User: The target is a bacterial MGMT family protein: MSEKIAKKRPSKIAERGLSAKRGSPPESDSLYKRIYATVKKIPRGKVASYGQVARVAGLERHARMVGYALHALNEEDVERVPWQRVINAQGYISIRSNPMAAKIQRKLLEHEGIEFDHRDKVDFKKFGWKK

The starting binder is a nanobody (VHH): EVQLVESGGGVVQPGGSLRLSCAASGFPISDYAMSWVRQAPGKGPEWVSSIFTNPSLIMYADSVKGRFTISRDNSKNTLYLQMNSLRPEDTALYYCAKDLSPYREFQRSSQGTLVTVSS

A model of the two together, with the target as the first chain:
Amino acid sequence: MSEKIAKKRPSKIAERGLSAKRGSPPESDSLYKRIYATVKKIPRGKVASYGQVARVAGLERHARMVGYALHALNEEDVERVPWQRVINAQGYISIRSNPMAAKIQRKLLEHEGIEFDHRDKVDFKKFGWKK
Amino acid sequence: EVQLVESGGGVVQPGGSLRLSCAASGFPISDYAMSWVRQAPGKGPEWVSSIFTNPSLIMYADSVKGRFTISRDNSKNTLYLQMNSLRPEDTALYYCAKDLSPYREFQRSSQGTLVTVSS
């Protein structure tokens, strides 16, 4: 028997002296790589929603991992993965907690020819990735 | 160890010019996107300009475009910000940053150099 020690216990980790390893969980690393590969497919001058990226990557059950993957971009990949082309489904830049990053994203998109309307919204009919 | 040391700040009258320097050590600045950020008293950090590893890709905040010029000298491993036509609202602590990490909270890793524009 054994309890599904899994859940309530910050404690179940401590029960056997088991410390969580920081190793590389293969599934999360694999998921991030698939997300980056999918984002790289978004053409210049087009945008995709977080949900669209997840769906195209075959990761519909992991839609929130798209944001996590973009946050995890390292120094080598931040210029190779066009993270700026990912916006929310309503057409907005969704980096609210970091106003500097939101301004950079807008400038990168404008450099690619993306237009924002008077509400700072991108029209998915005109600029949406067709996948 | 990565270090960034800014210099060139000072007190200048409106309409004046200053050139800021950011000496980098521990990494070659040519391999990374480099940015200038400023923080005015009582305000949060404000992005000023970036230069990317593709050297033709340079961006400026609207508030400084046309007045400020970002550049770098790879042989000196140094980033520059030429600031012309300075205004009182340009008064701030200026510092450089390695990397574009758009979803992470920005963390200042250097002391910066103070620019005061006042009559």

Where does it sit?

Model: It covers a mostly helical site. Binder V37, P45, W47 and F106 gather around target M100, while binder F52, L57 and M59 lie along the helix bearing target K107, L108 and H111. Binder T53 meets target E79, and the CDR3 loop reaches target H71, E75, W83 and N98. Numbering is sequential along each chain, not by an antibody scheme. All structures and binding effects here are predictions, not measurements, and may be mistaken.

User: What happens with T53→N and K98→R together?

Model: Binder T53 rests against target E79 and hydrogen-bonds to it through both backbone and side chain, while binder K98 forms a salt bridge with target E75. This mutant is inferior by the score, so the start remains the parent sequence. R98 keeps the bridge, but N53 hardly reaches E79. The lost hydrogen bonds are the likelier cause, though neither substitution is tested alone.

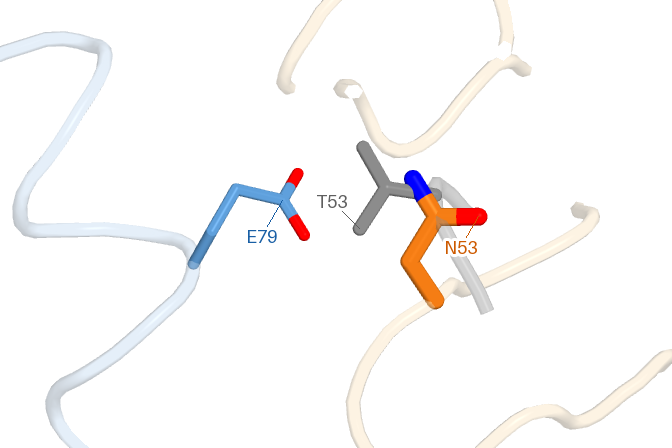
T53→N beside target E79, with the old side chain gray, the new one orange and the target blue. Throughout, dashed lines are the polar contacts of just the one model drawn; the discussion ignores those that don't recur across predictions.

User: And M59→V with Y103→G?

Model: M59 touches target K107, L108 and H111. Y103 lies against target L70, H71 and I95, with hydrogen bonds to target Y50 and H71. By the score the pair is superior, and it becomes the parent sequence. V59 keeps K107 and L108, G103 only grazes H71, and binder W47 and L57 gain target K103 and L108, respectively. Less bulk may let the binder settle against the helix, but the credit cannot be divided.

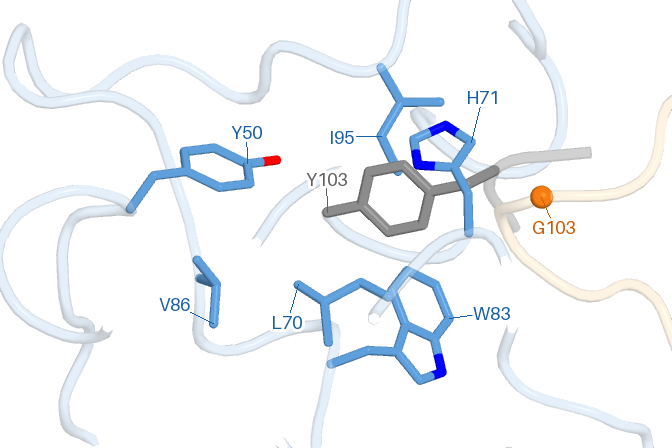
Y103→G among target Y50, L70, H71 and I95.

User: What about P102→Y?

Model: P102 sits against target W83. The mutant is far inferior by the score and is dropped. Tyrosine touches target V78, E79, W83 and L108 and hydrogen-bonds to E79, but the pose shifts and binder T53 loses its backbone bond to E79. The large ring probably makes its contacts by displacing better ones.

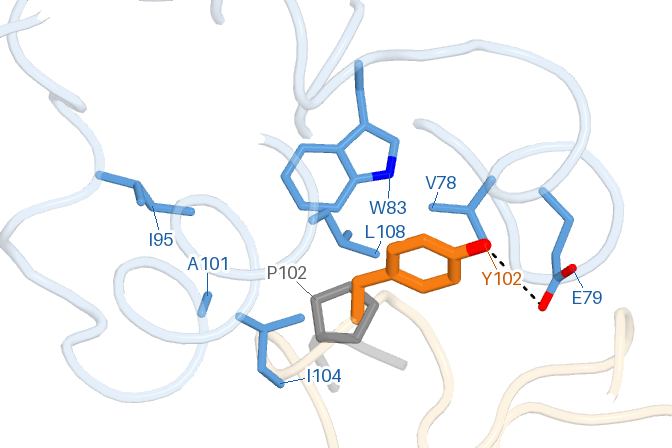
P102→Y with target V78, E79, W83 and L108.

User: How does R104→Y fare?

Model: In this parent sequence, R104 makes a backbone hydrogen bond to target N98. The score is about level, so arginine stays. Although the pose shifts, tyrosine keeps that bond, which plausibly needs no particular side chain.

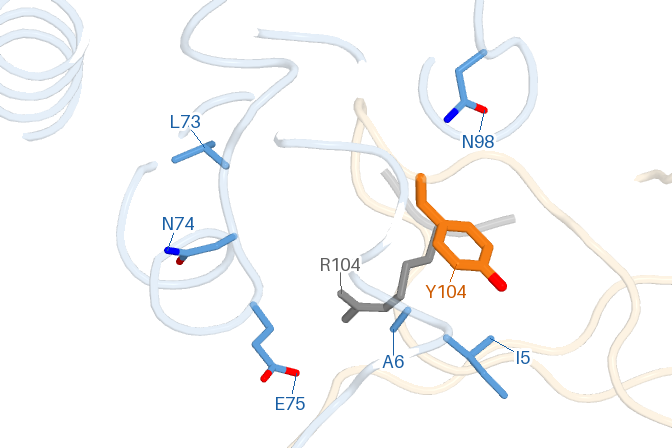
R104→Y near target L73, N74, E75 and N98.

User: What does L100→F do?

Model: Binder L100 touches target I104. This substitution is superior by the score and is carried forward. Phenylalanine keeps I104 and adds target V78, W83 and A101, suggesting that it fills a hydrophobic pocket that leucine leaves partly empty. The salt bridge to target E75 also passes from binder K98 to R104.

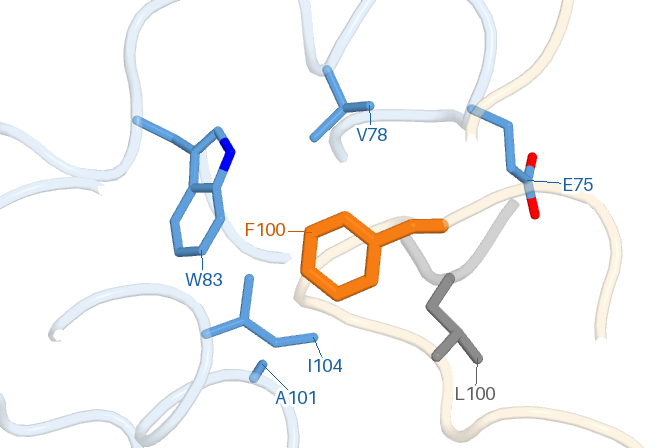
L100→F among target V78, W83, A101 and I104, with the old binder overlaid on the new pose.

User: And D31→S?

Model: D31 has no lasting contact with the target. The mutant roughly ties with the parent sequence and is not kept. Serine finds no partner either, which probably explains the tie.

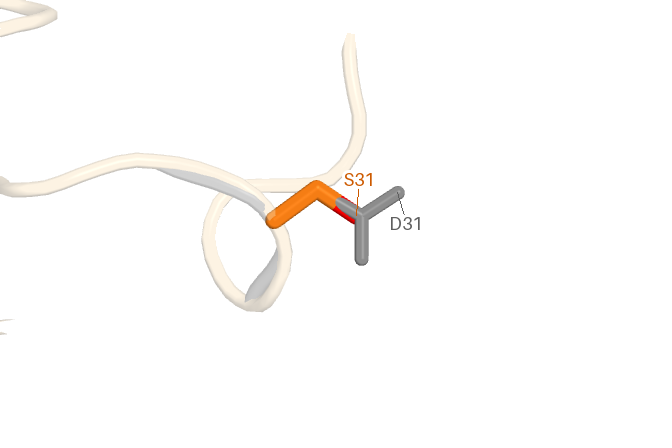
D31→S, with the old binder overlaid on the new pose and no target residue close enough to draw.

User: What about G103→S?

Model: G103 brushes target H71 and N98. The score hardly moves, and glycine stays. Serine rests on H71 and hydrogen-bonds to its backbone, so a small side chain seems to fit. The new bond may merely replace one with water.

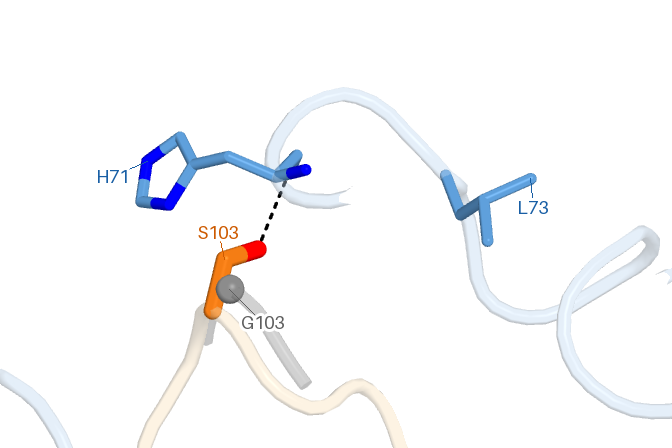
G103→S beside target H71 and L73.

User: Suppose T53→L comes with F106→Y?

Model: T53 hydrogen-bonds to target E79, and F106 touches target M100 and I104. Together the substitutions are far inferior by the score, and both are discarded. Leucine keeps the backbone bond to E79 but has no hydroxyl for the side-chain bond, while the more polar Y106 loses I104. Either loss could be responsible.

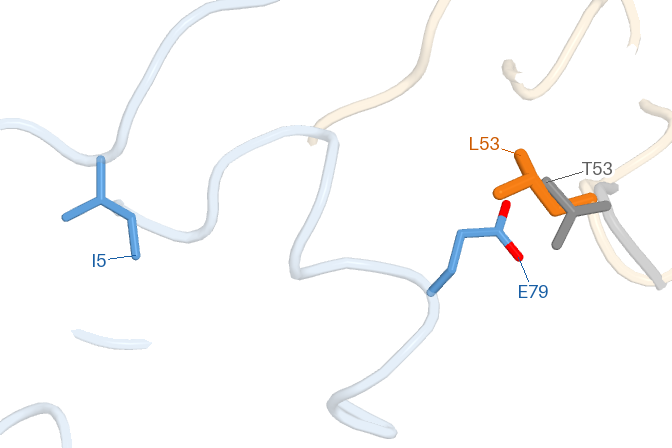
T53→L with target I5 and E79.

User: How does Y32→D compare?

Model: Y32 by now only skims target P10 and S11. The result is essentially unchanged, so the parent sequence stands. Aspartate makes no steady contact and the pose shifts, suggesting that the ring's light contacts contribute little.

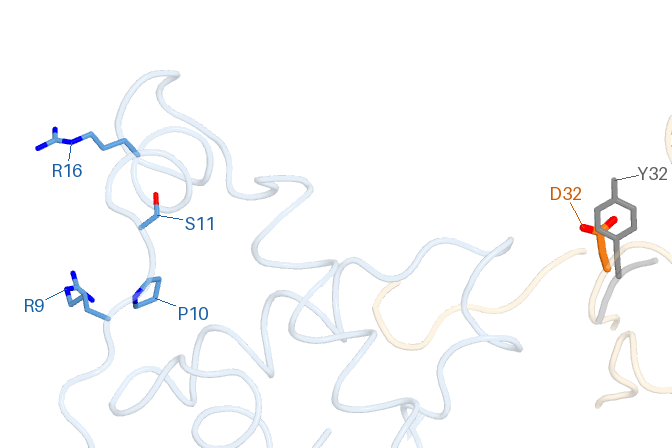
Y32→D near target R9, P10, S11 and R16.

User: And V59→E?

Model: V59 lies against target K107 and L108. By the score this mutant is far inferior, so valine stays. Glutamate touches K107 and hydrogen-bonds to target H111, but loses L108. Like charges also approach each other: binder K65 nears target K107, and binder D99 nears target E75. A hydrogen bond apparently cannot repay placing a charge on this nonpolar patch.

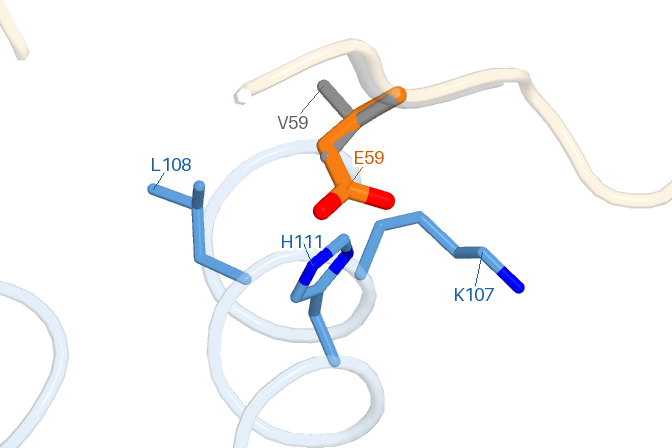
V59→E against target K107, L108 and H111, with the old binder overlaid on the new pose.

User: What comes of T53→K plus G103→L?

Model: T53 holds target E79, while G103 lightly touches target H71 and N98. The combination proves far inferior by the score and is set aside. K53 retains only the backbone bond to E79, with no salt bridge. L103 reaches target L70, H71 and I95, but the pose shifts and binder F100 loses target V78 and A101. Losing threonine, crowding the loop, or both may be to blame.

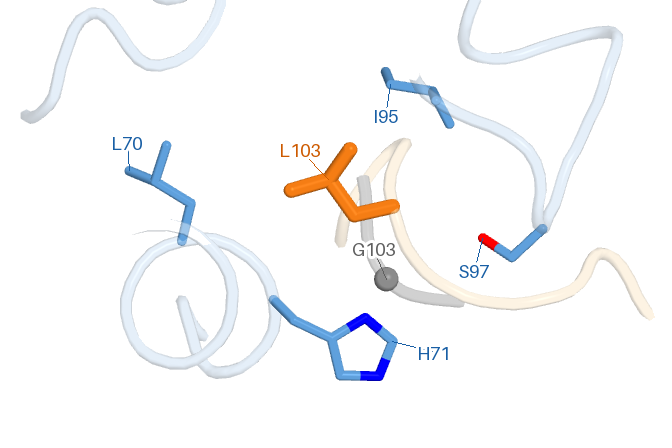
G103→L among target L70, H71, I95 and S97.

User: What about R104→K?

Model: R104 now has a salt bridge to target E75 as well as its backbone bond to target N98. The mutant is comparable by the score, and arginine is retained. Lysine preserves both interactions, so either positive side chain seems to serve.

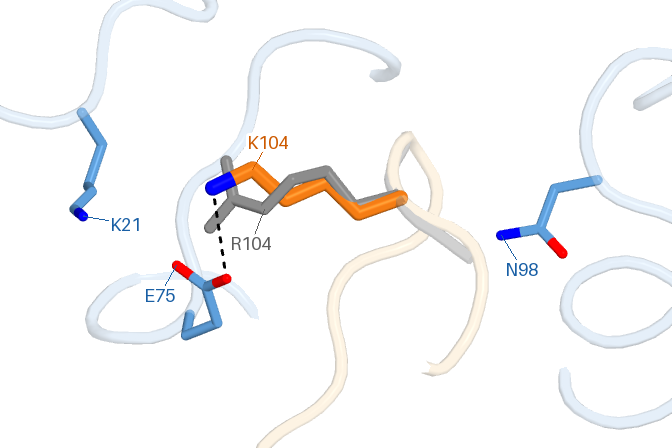
R104→K with target K21, E75 and N98.

User: And D31→E?

Model: D31 still lacks a steady target partner. There is no real change in the score, and aspartate stays. The longer glutamate also makes no stable contact, consistent with a position outside the working interface.

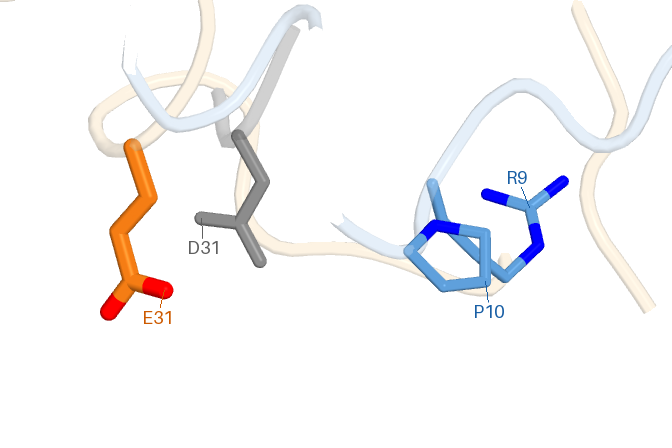
D31→E near target R9 and P10.

User: What does L57→S do?

Model: L57 rests on target L108 and H111. The substitution is far inferior by the score and is rejected. Serine scarcely reaches either residue, and binder T53 no longer sits snugly against target E79. A short polar side chain probably leaves this part of the helix uncovered.

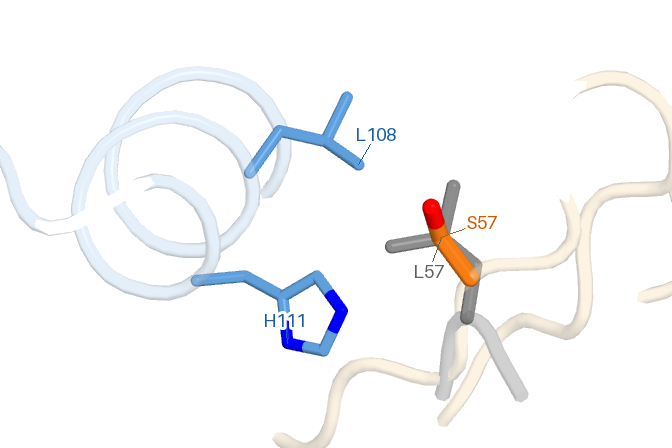
L57→S beside target L108 and H111.

User: How about Y32→H?

Model: Y32 makes only glancing contact with target P10 and S11. This mutant is superior by the score and becomes the parent sequence. Histidine has no steady target contact, and binder S101 loses its contact with target E75. The contacts do not explain the gain, especially since aspartate also removes the tyrosine without benefit.

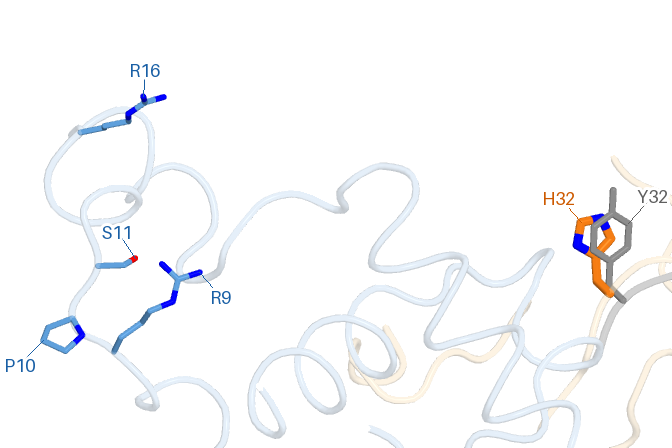
Y32→H near target R9, P10, S11 and R16.

User: What happens with S50→Y and R104→K?

Model: Binder S50 just reaches target I104, and binder R104 engages target E75 and N98. The pair comes out far inferior by the score and is not kept. The new tyrosine presses on I104, but binder F106 loses that residue, and K104 keeps the N98 bond without the E75 bridge. Since R104→K alone is neutral in the previous parent sequence, crowding by tyrosine is the likelier cause.

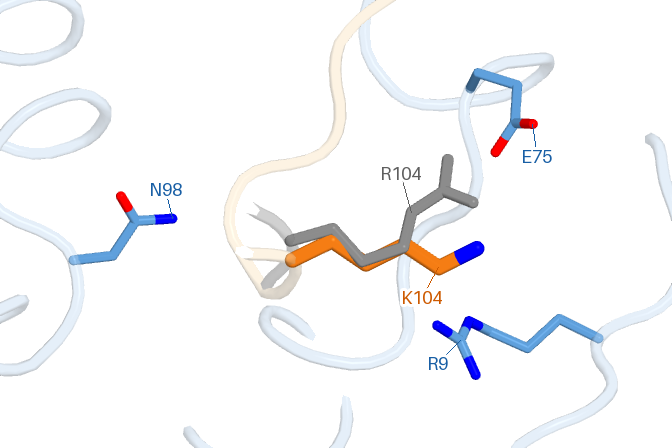
R104→K with target R9, E75 and N98.

User: And P28→T?

Model: P28 makes no sustained target contact. The score stays about where it is, and so proline remains. Threonine makes none either, so the position seems to matter little here.

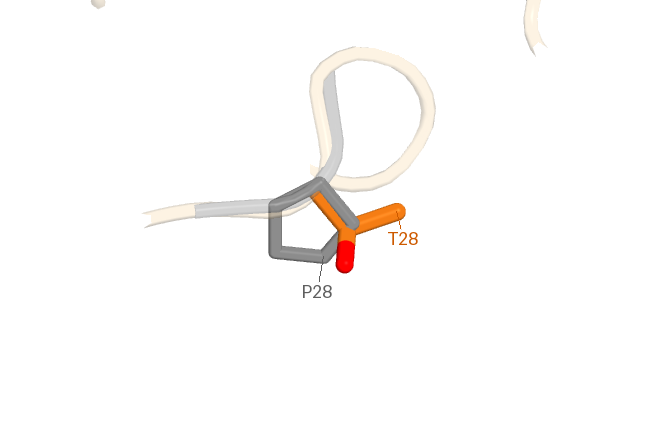
P28→T, with the old binder overlaid on the new pose and no target residue within drawing range.

User: What about R104→K alone in this parent sequence?

Model: R104 still bridges to target E75 and bonds to target N98. The two sequences are about even by the score, and arginine stays. Lysine keeps both interactions, which points to S50→Y, alone or in combination, as the trouble in the double mutant.

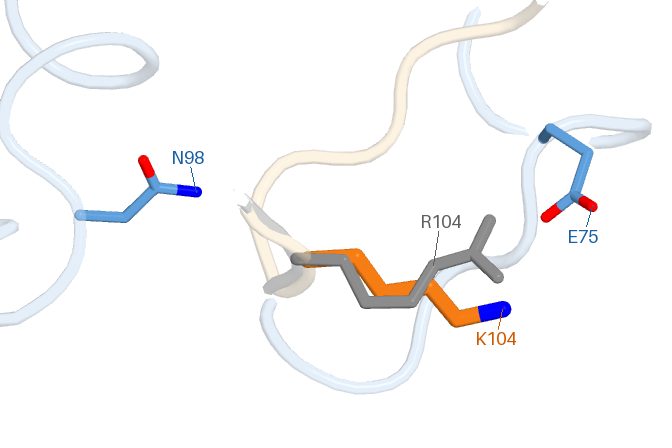
R104→K beside target E75 and N98.

User: Which design is best overall?

Model: It carries Y32→H, M59→V, L100→F and Y103→G, is far superior to the start by the score, and has a confidently predicted interface.

Its sequence is: EVQLVESGGGVVQPGGSLRLSCAASGFPISDHAMSWVRQAPGKGPEWVSSIFTNPSLIVYADSVKGRFTISRDNSKNTLYLQMNSLRPEDTALYYCAKDFSPGREFQRSSQGTLVTVSS

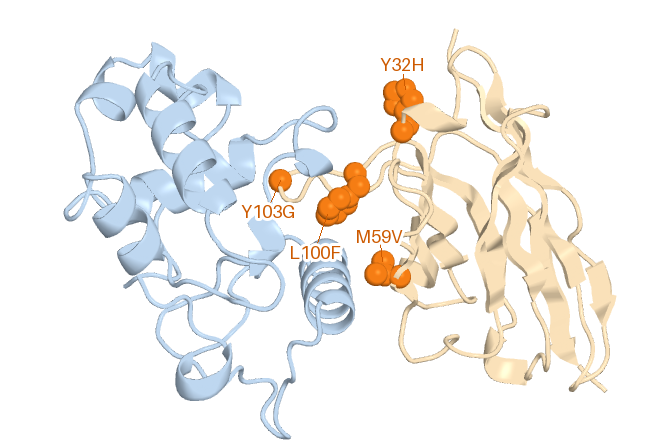
The whole final complex, with the target pale blue, the binder pale orange and the side chains that differ from the start as orange spheres.

User: What does this target want from a binder?

Model: The predictions favor well-fitted nonpolar cover. Binder F100 occupies the pocket formed by target V78, W83, A101 and I104, while binder L57 and V59 cover target L108 and its neighbors. Binder V37, P45, W47 and F106 surround target M100, though none is tested alone.

Among polar contacts, they favor threonine at binder 53, whose hydroxyl bonds to target E79; every mutant replacing it is inferior, though each carries a second substitution. Arginine or lysine at binder 104 pairs with target E75. Compact residues suit the loop, with proline at binder 102 and glycine or serine at 103. Histidine is favored at binder 32 for unclear reasons, while 28 and 31 tolerate the substitutions tried.

For predicted binding, avoid a small polar residue at binder 57, a negative charge at 59, and bulk at 102 or, less certainly, at 50 and 103. Added contacts seem to help only when the existing hold on target E79, I104 and L108 survives.